The target was a DeoC/LacD family aldolase from Corynebacterium camporealensis.

Target sequence: MLNLLLADAPTITQRANGAEVLVAPTYISAAAAAGATRIVTVAGYPTGRHHSLIKASEARLAVQMGADEVWVSVDDTIDDANHLLADLVTIREACPNPAKLGLLYTEAALKPAEQAGFDVIITQPGEESPETELHTVEFPDGA

Starting minibinder sequence: MSEAEELKQKLNAIERRIRNFFRYVKENFERFLKIAKKALKKGDIEKIKQALERFIKNVKALVVQLFQKLREVLQ

Computed backbone of the complex, before any changes:
């Protein structure tokens, strides 16, 4: 997977053809037009410190624009499971199954993400994979 | 855009939708196996049944999504 989160449209056009890509939400259409084979984007990245309805709206629009998967950040300073569950459920409801949602991993949000019906856990490079029923992937290195 | 370039873009979109369908079916199956193997060690047959039902429901939803996405490409 190519990490193109900071890439501009010319770079996406040059690099996305035949590739699986991670792009900013505003470049989903550019990645599709370039011939990407899988388009992943983010919602609330990197801090997760956005209102749940704003993250949910970003994710829903991303799916509507053609994203195959959306990776969601949560506020890593929150360890209240009920708060995290409510946050993630709001996003899941905006992107009904079978839309693919991933959690940008925090220990506190793992169980809430499973309960909210998320599909993927995204870990940082070198981070030990958590024990989970969810599919686990490593966040792609930059450029 | 030429007619050939438009057709190429449609073929690319079809390929993307089909490839992602099989990828996500595989991921759902692997999730089922993880749950079922753990539940089997504990003798929790009901959890295995629930995991299988979830897998079937999710695959059915993926099939519906695939056909809707392909119909959109062909319009």
């Amino acid at each position: 997977m190519l990490n193109l989160l900071l890439a501009d449209a010319p770079t996406i056009t040059q690099r996305a053809n035949g590739a699986e890509v991670l792009v900013a939400p505003t470049y989903i259409s550019a990645a599709a037009a370039a011939g990407a084979t899988r388009i992943v984007t983010v919602a609330g990245y990197p801090t997760g410190r956005h209102h749940s309805l704003i993250k949910a709206s970003e994710a829903r629009l991303a799916v509507q624009m053609g994203a195959d998967e959306v990776w969601v950040s949560v506020d890593d300073t929150i360890d209240d499971a009920n708060h995290l569950l409510a946050d993630l459920v709001t996003i899941r409801e905006a992107c009904p199954n079978p839309a693919k949602l991933g959690l940008l991993y925090t220990e506190a949000a793992l169980k809430p993400a499973e309960q909210a019906g998320f599909d993927v856990i995204i870990t940082q490079p070198g981070e030990e994979s958590p024990e989970t029923e969810l599919h686990t992937v490593e966040f792609p290195d930059g450029a | 855009m030429s007619e050939a370039e438009e057709l190429k873009q449609k073929l690319n979109a079809i390929e993307r939708r089909i490839r992602n369908f099989f990828r996500y079916v595989k991921e759902n199956f692997e999730r089922f196996l993880k749950i079922a193997k753990k539940a089997l060690k504990k003798g929790d047959i009901e959890k295995i049944k629930q995991a299988l039902e979830r897998f079937i429901k999710n695959v059915k939803a993926l099939v519906v999504q695939l056909f809707q996405k392909l119909r959109e490409v062909l319009q």

Every structure and every effect on binding that we'll discuss came from computed models of the complex, not from measurement.

## Variant 1: E72R

We began with E72R, a charge reversal in the binder's second helix, where Glu72 had no lasting contact with the target. Predicted affinity worsened sharply, and the model could no longer place the binder with confidence. The contacts didn't explain why, and the starting sequence remained our working design.

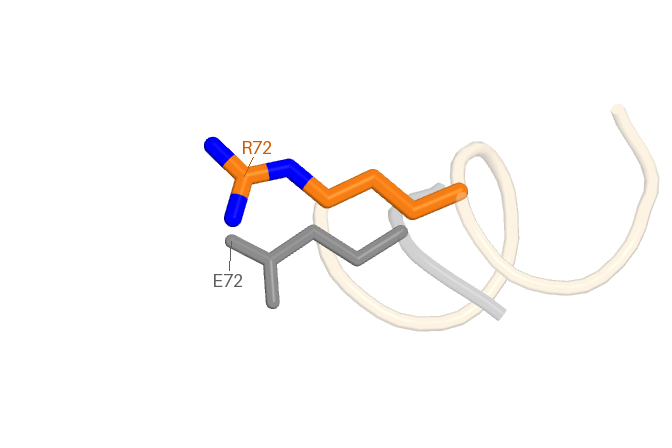
E72R in close-up, with the old side chain gray and the new one orange; target residues, blue in these views, are too distant to appear here. Each close-up shows one of several predicted models, with close polar atoms joined by dashes; the discussion ignores those that don't recur across predictions.

## Variant 2: R23H and K34E

Both mutations were in the binder's first helix. Arg23 formed a salt bridge with the target's Glu20 while resting against the like-charged Arg38. Lys34 lay against the target's Glu133 and hydrogen-bonded to the Leu134 backbone.

Relative to the working design, the pair made the predicted interaction much weaker. His23 hydrogen-bonded to Arg38 but had no salt bridge, and Glu34 lost steady contact. Elsewhere, the binder's Lys47 replaced its Arg31 in pairing with Glu133, and its Asn20 let go of the target's Asp68. Removing positive charge near acidic target residues probably hurt, though either mutation could have been responsible.

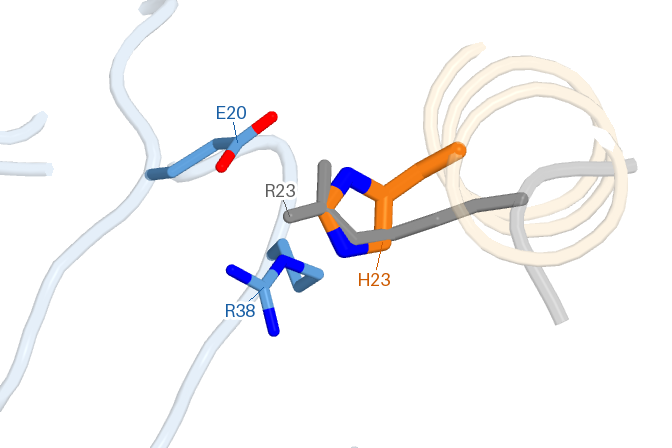
R23H beside the target's Glu20 and Arg38.

## Variant 3: A61E

The binder's Ala61, in the second helix, sat against Pro98 in a target loop. With A61E, the modelled complex seemed far more loosely bound, and no reliable arrangement emerged. A proline ring offers a carboxylate no partner, so this spot probably suited something small and nonpolar.

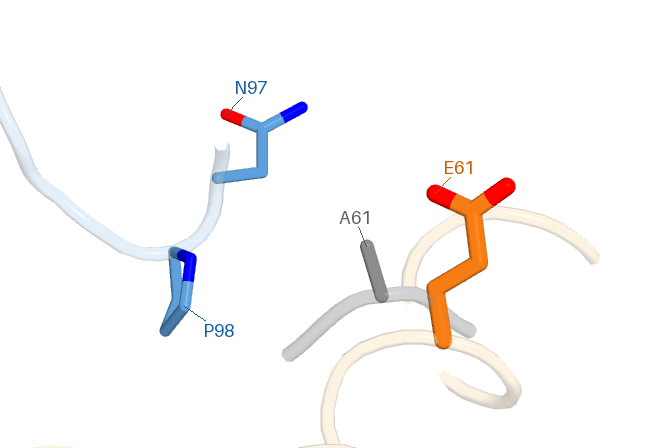
A61E beside the target's Asn97 and Pro98.

## Variant 4: R16N and E30K

In the first helix, Arg16 lay across the target's Thr37 and Ile39, hydrogen-bonded to the Gly66 backbone and formed a salt bridge with Asp68. The binder's Glu30 only grazed the target's His135.

Predicted binding after R16N and E30K was much weaker, with the binder's position left uncertain. Asparagine has neither arginine's reach nor its charge, which made R16N the natural suspect, but it wasn't tested alone.

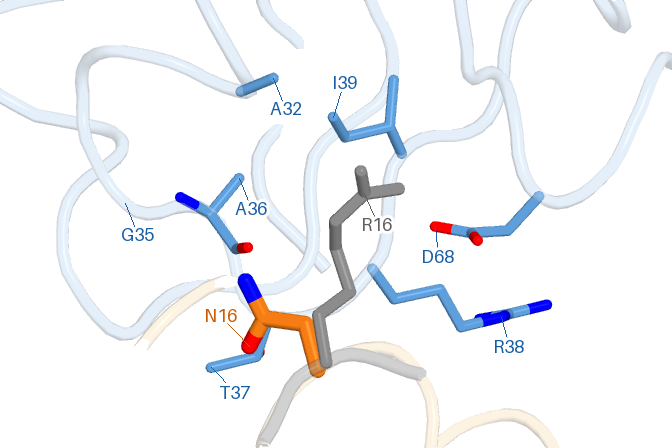
R16N, laid onto the earlier design's pose, near the target's Thr37, Ile39 and Asp68.

## Variant 5: E27M and R31Y

Farther along that helix, Glu27 touched the target's His135 and sat near the like-charged Glu69, while Arg31 formed a salt bridge with the target's Glu133.

With E27M and R31Y, predicted affinity fell steeply, and the model found no convincing fit. Any relief from the repulsion with Glu69 was perhaps outweighed by putting uncharged side chains against a polar patch.

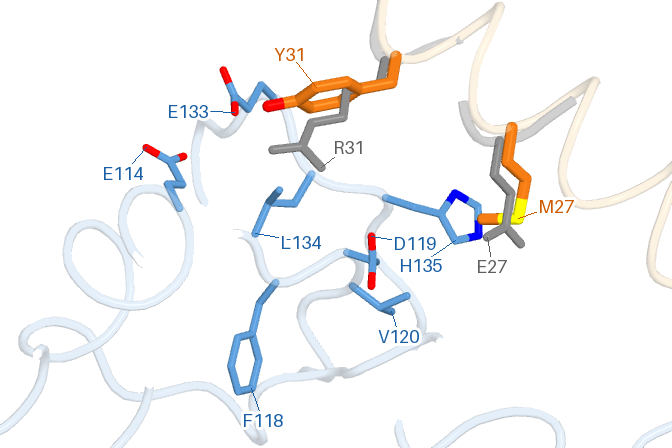
R31Y and E27M, laid onto the earlier design's pose, near the target's Glu133, Leu134 and His135.

## Variant 6: R23W

This mutation replaced only the binder's Arg23, which paired with the target's Glu20 and leaned on Arg38. Compared with the working design, R23W made the predicted interaction far weaker and left the docking unresolved. Tryptophan, like histidine earlier, couldn't be expected to keep the salt bridge, and its rigid rings may have fitted poorly.

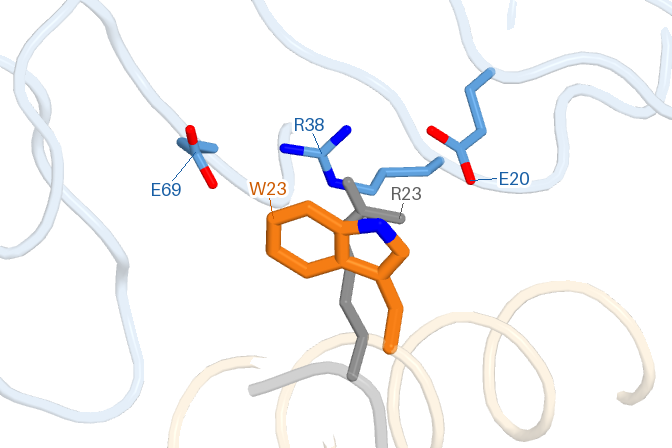
R23W among the target's Glu20, Arg38 and Glu69.

## Variant 7: I35V and L62Y

Ile35, in the binder's first helix, touched the target's Glu133, and Leu62, in the second, touched the target's Pro98. With I35V and L62Y, the modelled complex seemed more tightly bound, and this became the working design.

Val35 and Tyr62 kept the same partners, but contacts shifted around them. The binder's Glu27 gained a salt bridge to the target's Lys100 and a hydrogen bond to His135. Meanwhile, the binder's Asn20 lost its hold on the target's Thr37 and Arg38, and its Tyr24 lost a hydrogen bond to Arg38. Aromatic rings often sit well against proline, and the smaller valine may have let the helix settle, but we couldn't divide the credit.

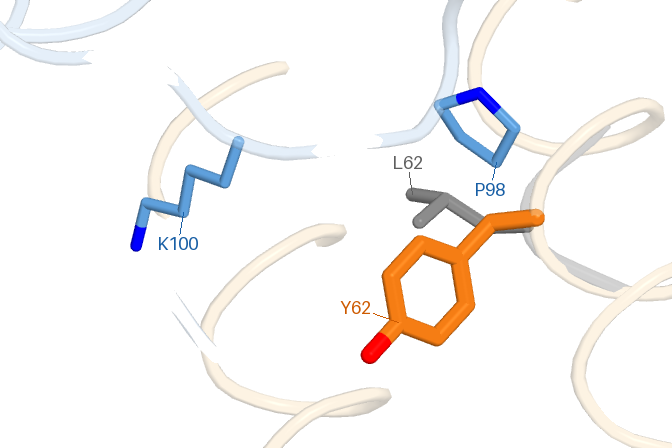
L62Y beside the target's Pro98 and Lys100.

## Variant 8: R16L and R23Y

Here the binder's Arg16, paired with the target's Asp68, and its Arg23, paired with the target's Glu20, both changed. Predicted binding after R16L and R23Y was much weaker, with no dependable placement. Leucine and tyrosine could offer packing surface but no charge, so the lost salt bridges were a plausible cause.

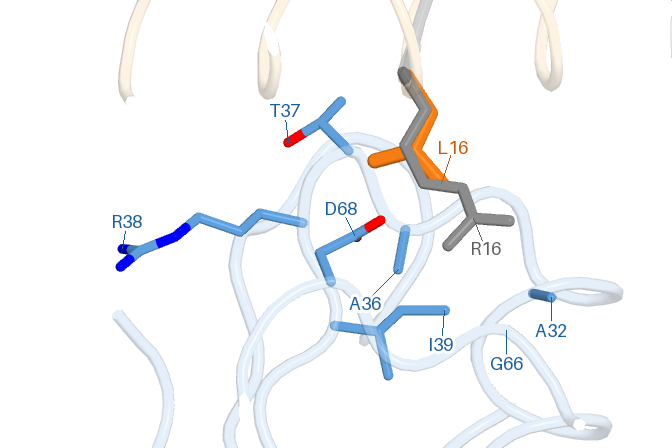
R16L, laid onto the earlier design's pose, near the target's Thr37, Ile39, Gly66 and Asp68.

## Variant 9: E27Y and A61M

The binder's Glu27 now engaged the target's Lys100 and His135, and its Ala61 still met Pro98. With E27Y and A61M, predicted affinity worsened greatly, and the model couldn't settle on a complex. Tyrosine gave up the charge that matched Lys100, while methionine may have crowded the proline. Either could have been enough.

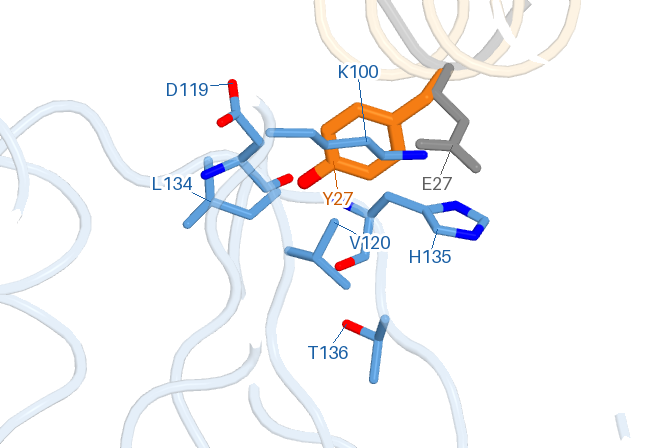
E27Y, laid onto the earlier design's pose, near the target's Lys100 and His135.

## Variant 10: R17Y and R31K

The binder's Arg17 formed a salt bridge with the target's Asp68. Its Arg31 formed one with Glu133 and also touched Leu134.

Against the working design, R17Y with R31K made the predicted interaction much weaker, and the binding geometry became uncertain. Tyrosine removed a charge, while lysine kept one but lacked arginine's broad hydrogen-bonding tip. This variant couldn't separate those effects.

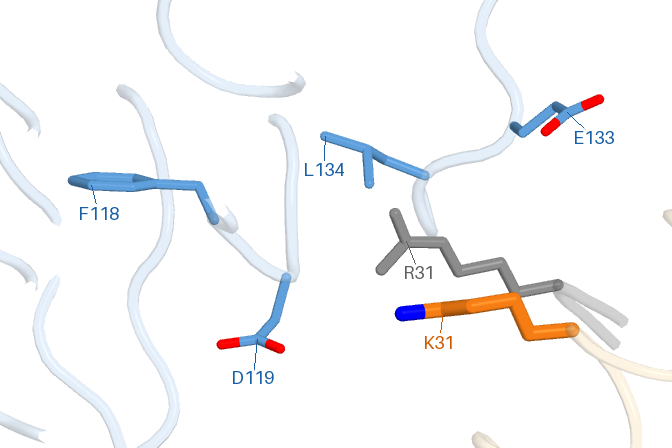
R31K near the target's Asp119, Glu133 and Leu134.

## Variant 11: R17Y

Next came R17Y alone, again replacing a binder partner of the target's Asp68. The modelled complex seemed more loosely bound. Tyr17 made no steady target contact, so the missing salt bridge was the likely cost. The drop was milder than in the double mutant, suggesting that R31K had added damage of its own.

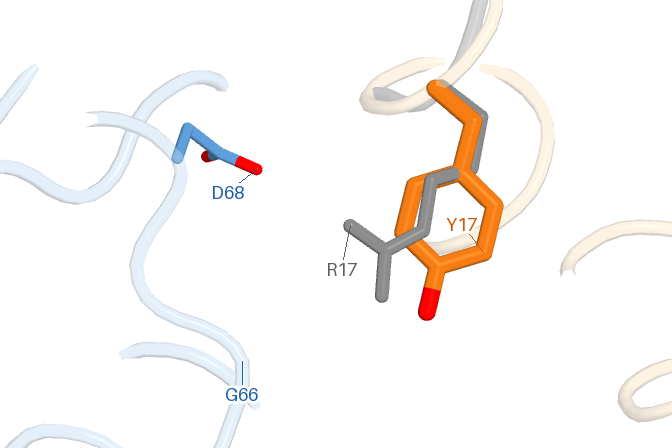
R17Y near the target's Gly66 and Asp68.

## Variant 12: R16F and K34R

The binder's Arg16 reached across the target's Thr37 and Ile39 to Gly66 and Asp68, and its Lys34 rested on Glu133. Predicted binding after R16F and K34R was far weaker, and the binder had no trustworthy position. K34R preserved charge, so suspicion fell on phenylalanine, which could make none of Arg16's polar bonds. That remained an inference, since position 16 never changed alone.

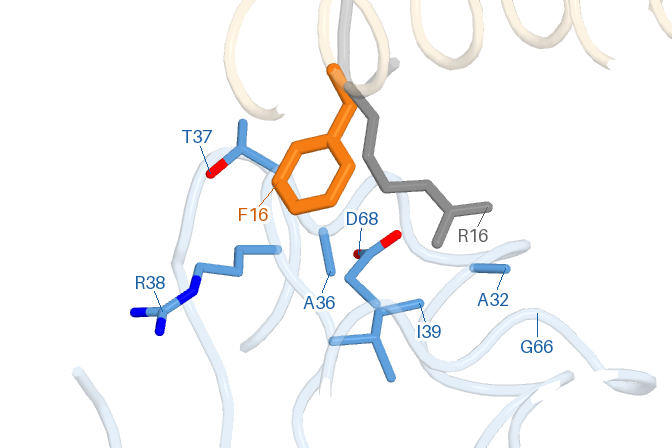
R16F, laid onto the earlier design's pose, near the target's Thr37, Ile39, Gly66 and Asp68.

## Variant 13: R19Q and R54Q

Arg19, in the binder's first helix, just brushed the target's Thr37. Arg54, in the second, formed a salt bridge with the target's Glu133.

With R19Q and R54Q, predicted affinity dropped sharply. Gln19 still brushed Thr37, whereas Gln54 had no lasting contact. The lost bridge to Glu133 was the likelier explanation.

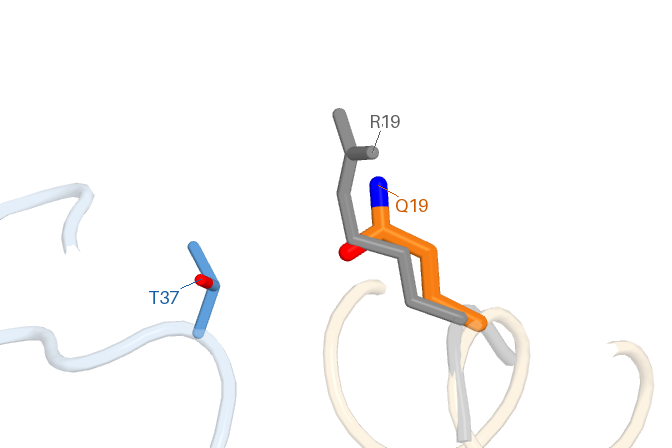
R19Q beside the target's Thr37.

## Variant 14: N20R

The binder's Asn20 sat against the target's Asp68 and hydrogen-bonded to it. Relative to the working design, N20R made the predicted interaction far weaker, with no well-defined docking. Arginine might seem a good match for aspartate, but the binder's Arg16 and Arg17 already surrounded it. Another long, positive side chain probably brought crowding and repulsion.

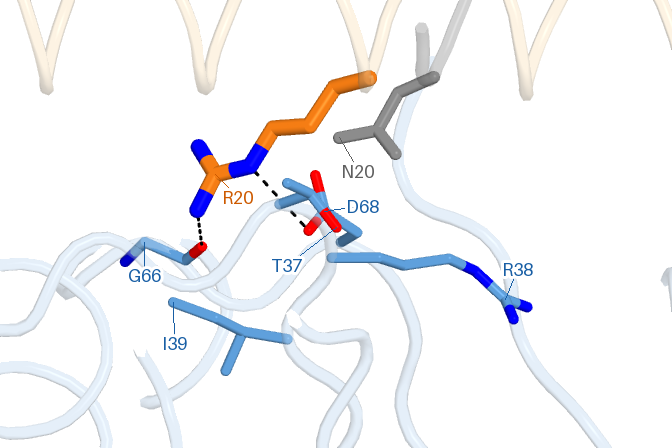
N20R near the target's Thr37, Arg38 and Asp68.

## Variant 15: R23K and V35Y

The binder's Arg23 still spanned the target's Glu20 and Arg38, and its Val35 touched Glu133. With R23K and V35Y, the modelled complex seemed much more loosely bound, and its arrangement was in doubt. Keeping the charge at position 23 didn't protect this variant. Arginine's flat tip may have mattered, or tyrosine may have been too large for position 35.

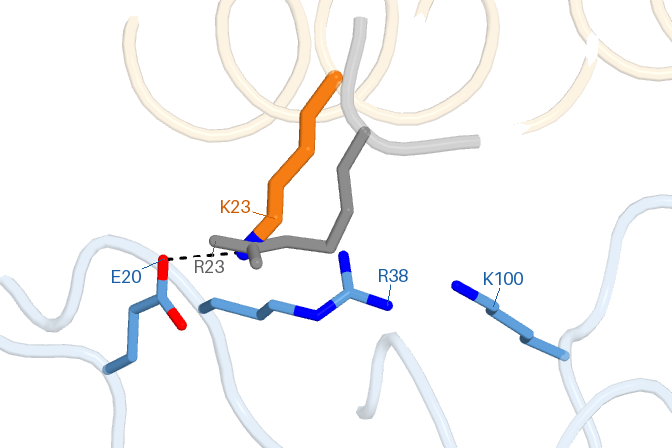
R23K near the target's Glu20, Arg38 and Lys100.

## Variant 16: R17Q

We returned to the binder's Arg17 and its salt bridge with the target's Asp68. Predicted binding after R17Q was much weaker. Gln17 hardly reached Asp68, and farther off, the binder's Glu27 lost its hydrogen bond to His135 and its Arg31 slipped off Leu134. Since neither neutral replacement had held Asp68, the positive charge seemed important here.

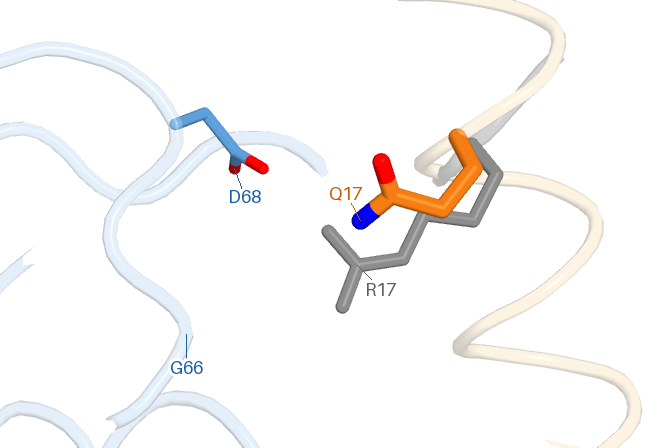
R17Q near the target's Gly66 and Asp68.

## Variant 17: Q65Y

Gln65, in the binder's second helix, lay against the target's Pro98. With Q65Y, predicted affinity improved, and the mutation joined I35V and L62Y in the working design. Tyr65 kept the contact with Pro98 and extended it to Ala99. Its ring probably covered this nonpolar stretch of loop better than glutamine had, and here the gain belonged to a single mutation.

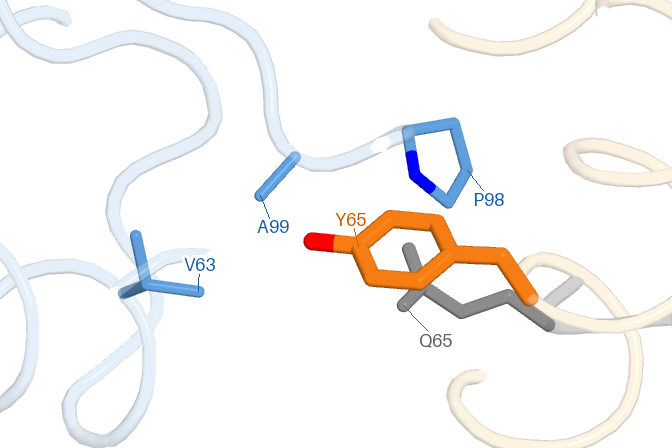
Q65Y near the target's Val63, Pro98 and Ala99.

## Variant 18: R19L

The binder's Arg19 now rested against the target's Thr37. R19L made the predicted interaction neither appreciably stronger nor weaker, so the working design kept its arginine. Leu19 touched Thr37 too, suggesting that this contact didn't need a charge. That also pointed toward R54Q as the costly half of the earlier glutamine pair.

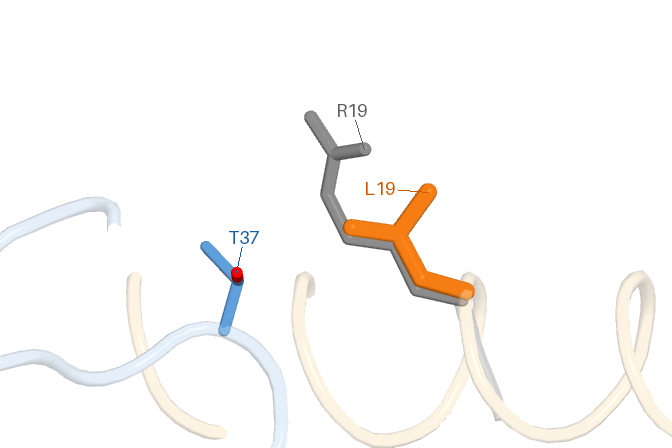
R19L beside the target's Thr37.

## Variant 19: V35M and A61T

The binder's Val35 touched the target's Glu133, and its Ala61 touched Pro98. With V35M and A61T, the modelled complex seemed more loosely bound. Both new residues kept those partners, but the binder's Arg31 lost contact with Leu134. Extra bulk at either position may have nudged the helices out of place, in keeping with the other enlargements tried there.

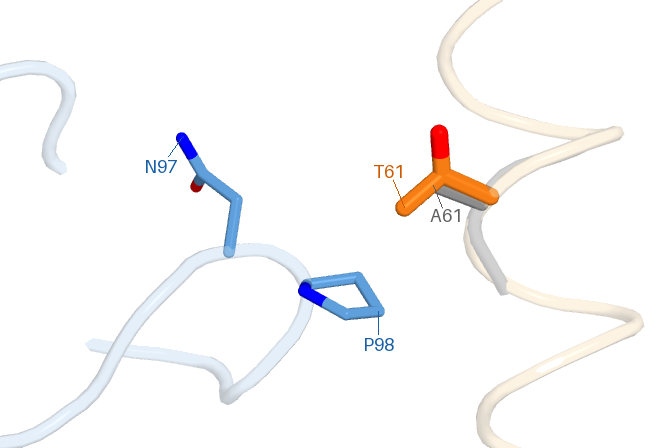
A61T beside the target's Asn97 and Pro98.

## What the target wanted

The best design overall was variant 17, carrying I35V, L62Y and Q65Y. It was predicted to bind far better than the starting sequence, with a confidently modelled interface.

Final sequence: MSEAEELKQKLNAIERRIRNFFRYVKENFERFLKVAKKALKKGDIEKIKQALERFIKNVKAYVVYLFQKLREVLQ

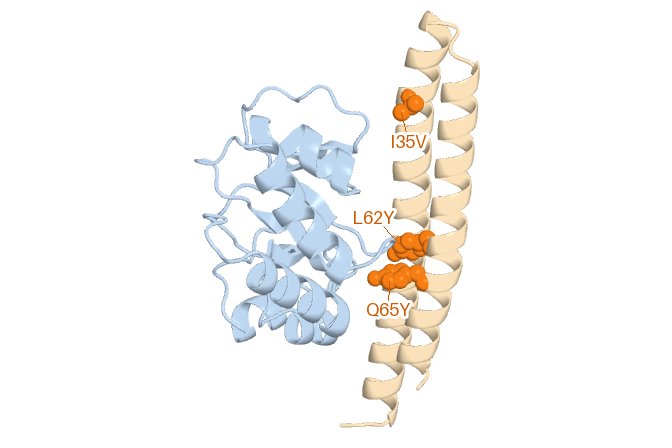
The whole final complex, with the target pale blue, the binder pale orange and the side chains that differ from the start as orange spheres.

So what did the predictions favor? Around the target's Asp68, they favored arginine at binder positions 16 and 17, with a short hydrogen-bonding asparagine at 20. Binder Arg23 suited the target's Glu20 and Arg38, and binder Glu27 suited Lys100 and His135. At the target's Glu133, they favored the binder's Arg31, Lys34 and Arg54, with a compact valine at 35. The evidence was most direct for positions 17, 20 and 23, because the others changed only in pairs.

The room for predicted improvement lay mainly at the target's Pro98 and Ala99. That loop favored a small alanine at binder position 61 and tyrosines at 62 and 65, although only Tyr65 was tested alone. Position 19 tolerated leucine without gain.

The predictions argued against trading salt bridges for neutral or aromatic side chains, adding another arginine beside Asp68, or enlarging positions 35 and 61. They also argued against assuming that lysine can stand in for arginine, or that a residue away from the interface, like the binder's Glu72, is free to change.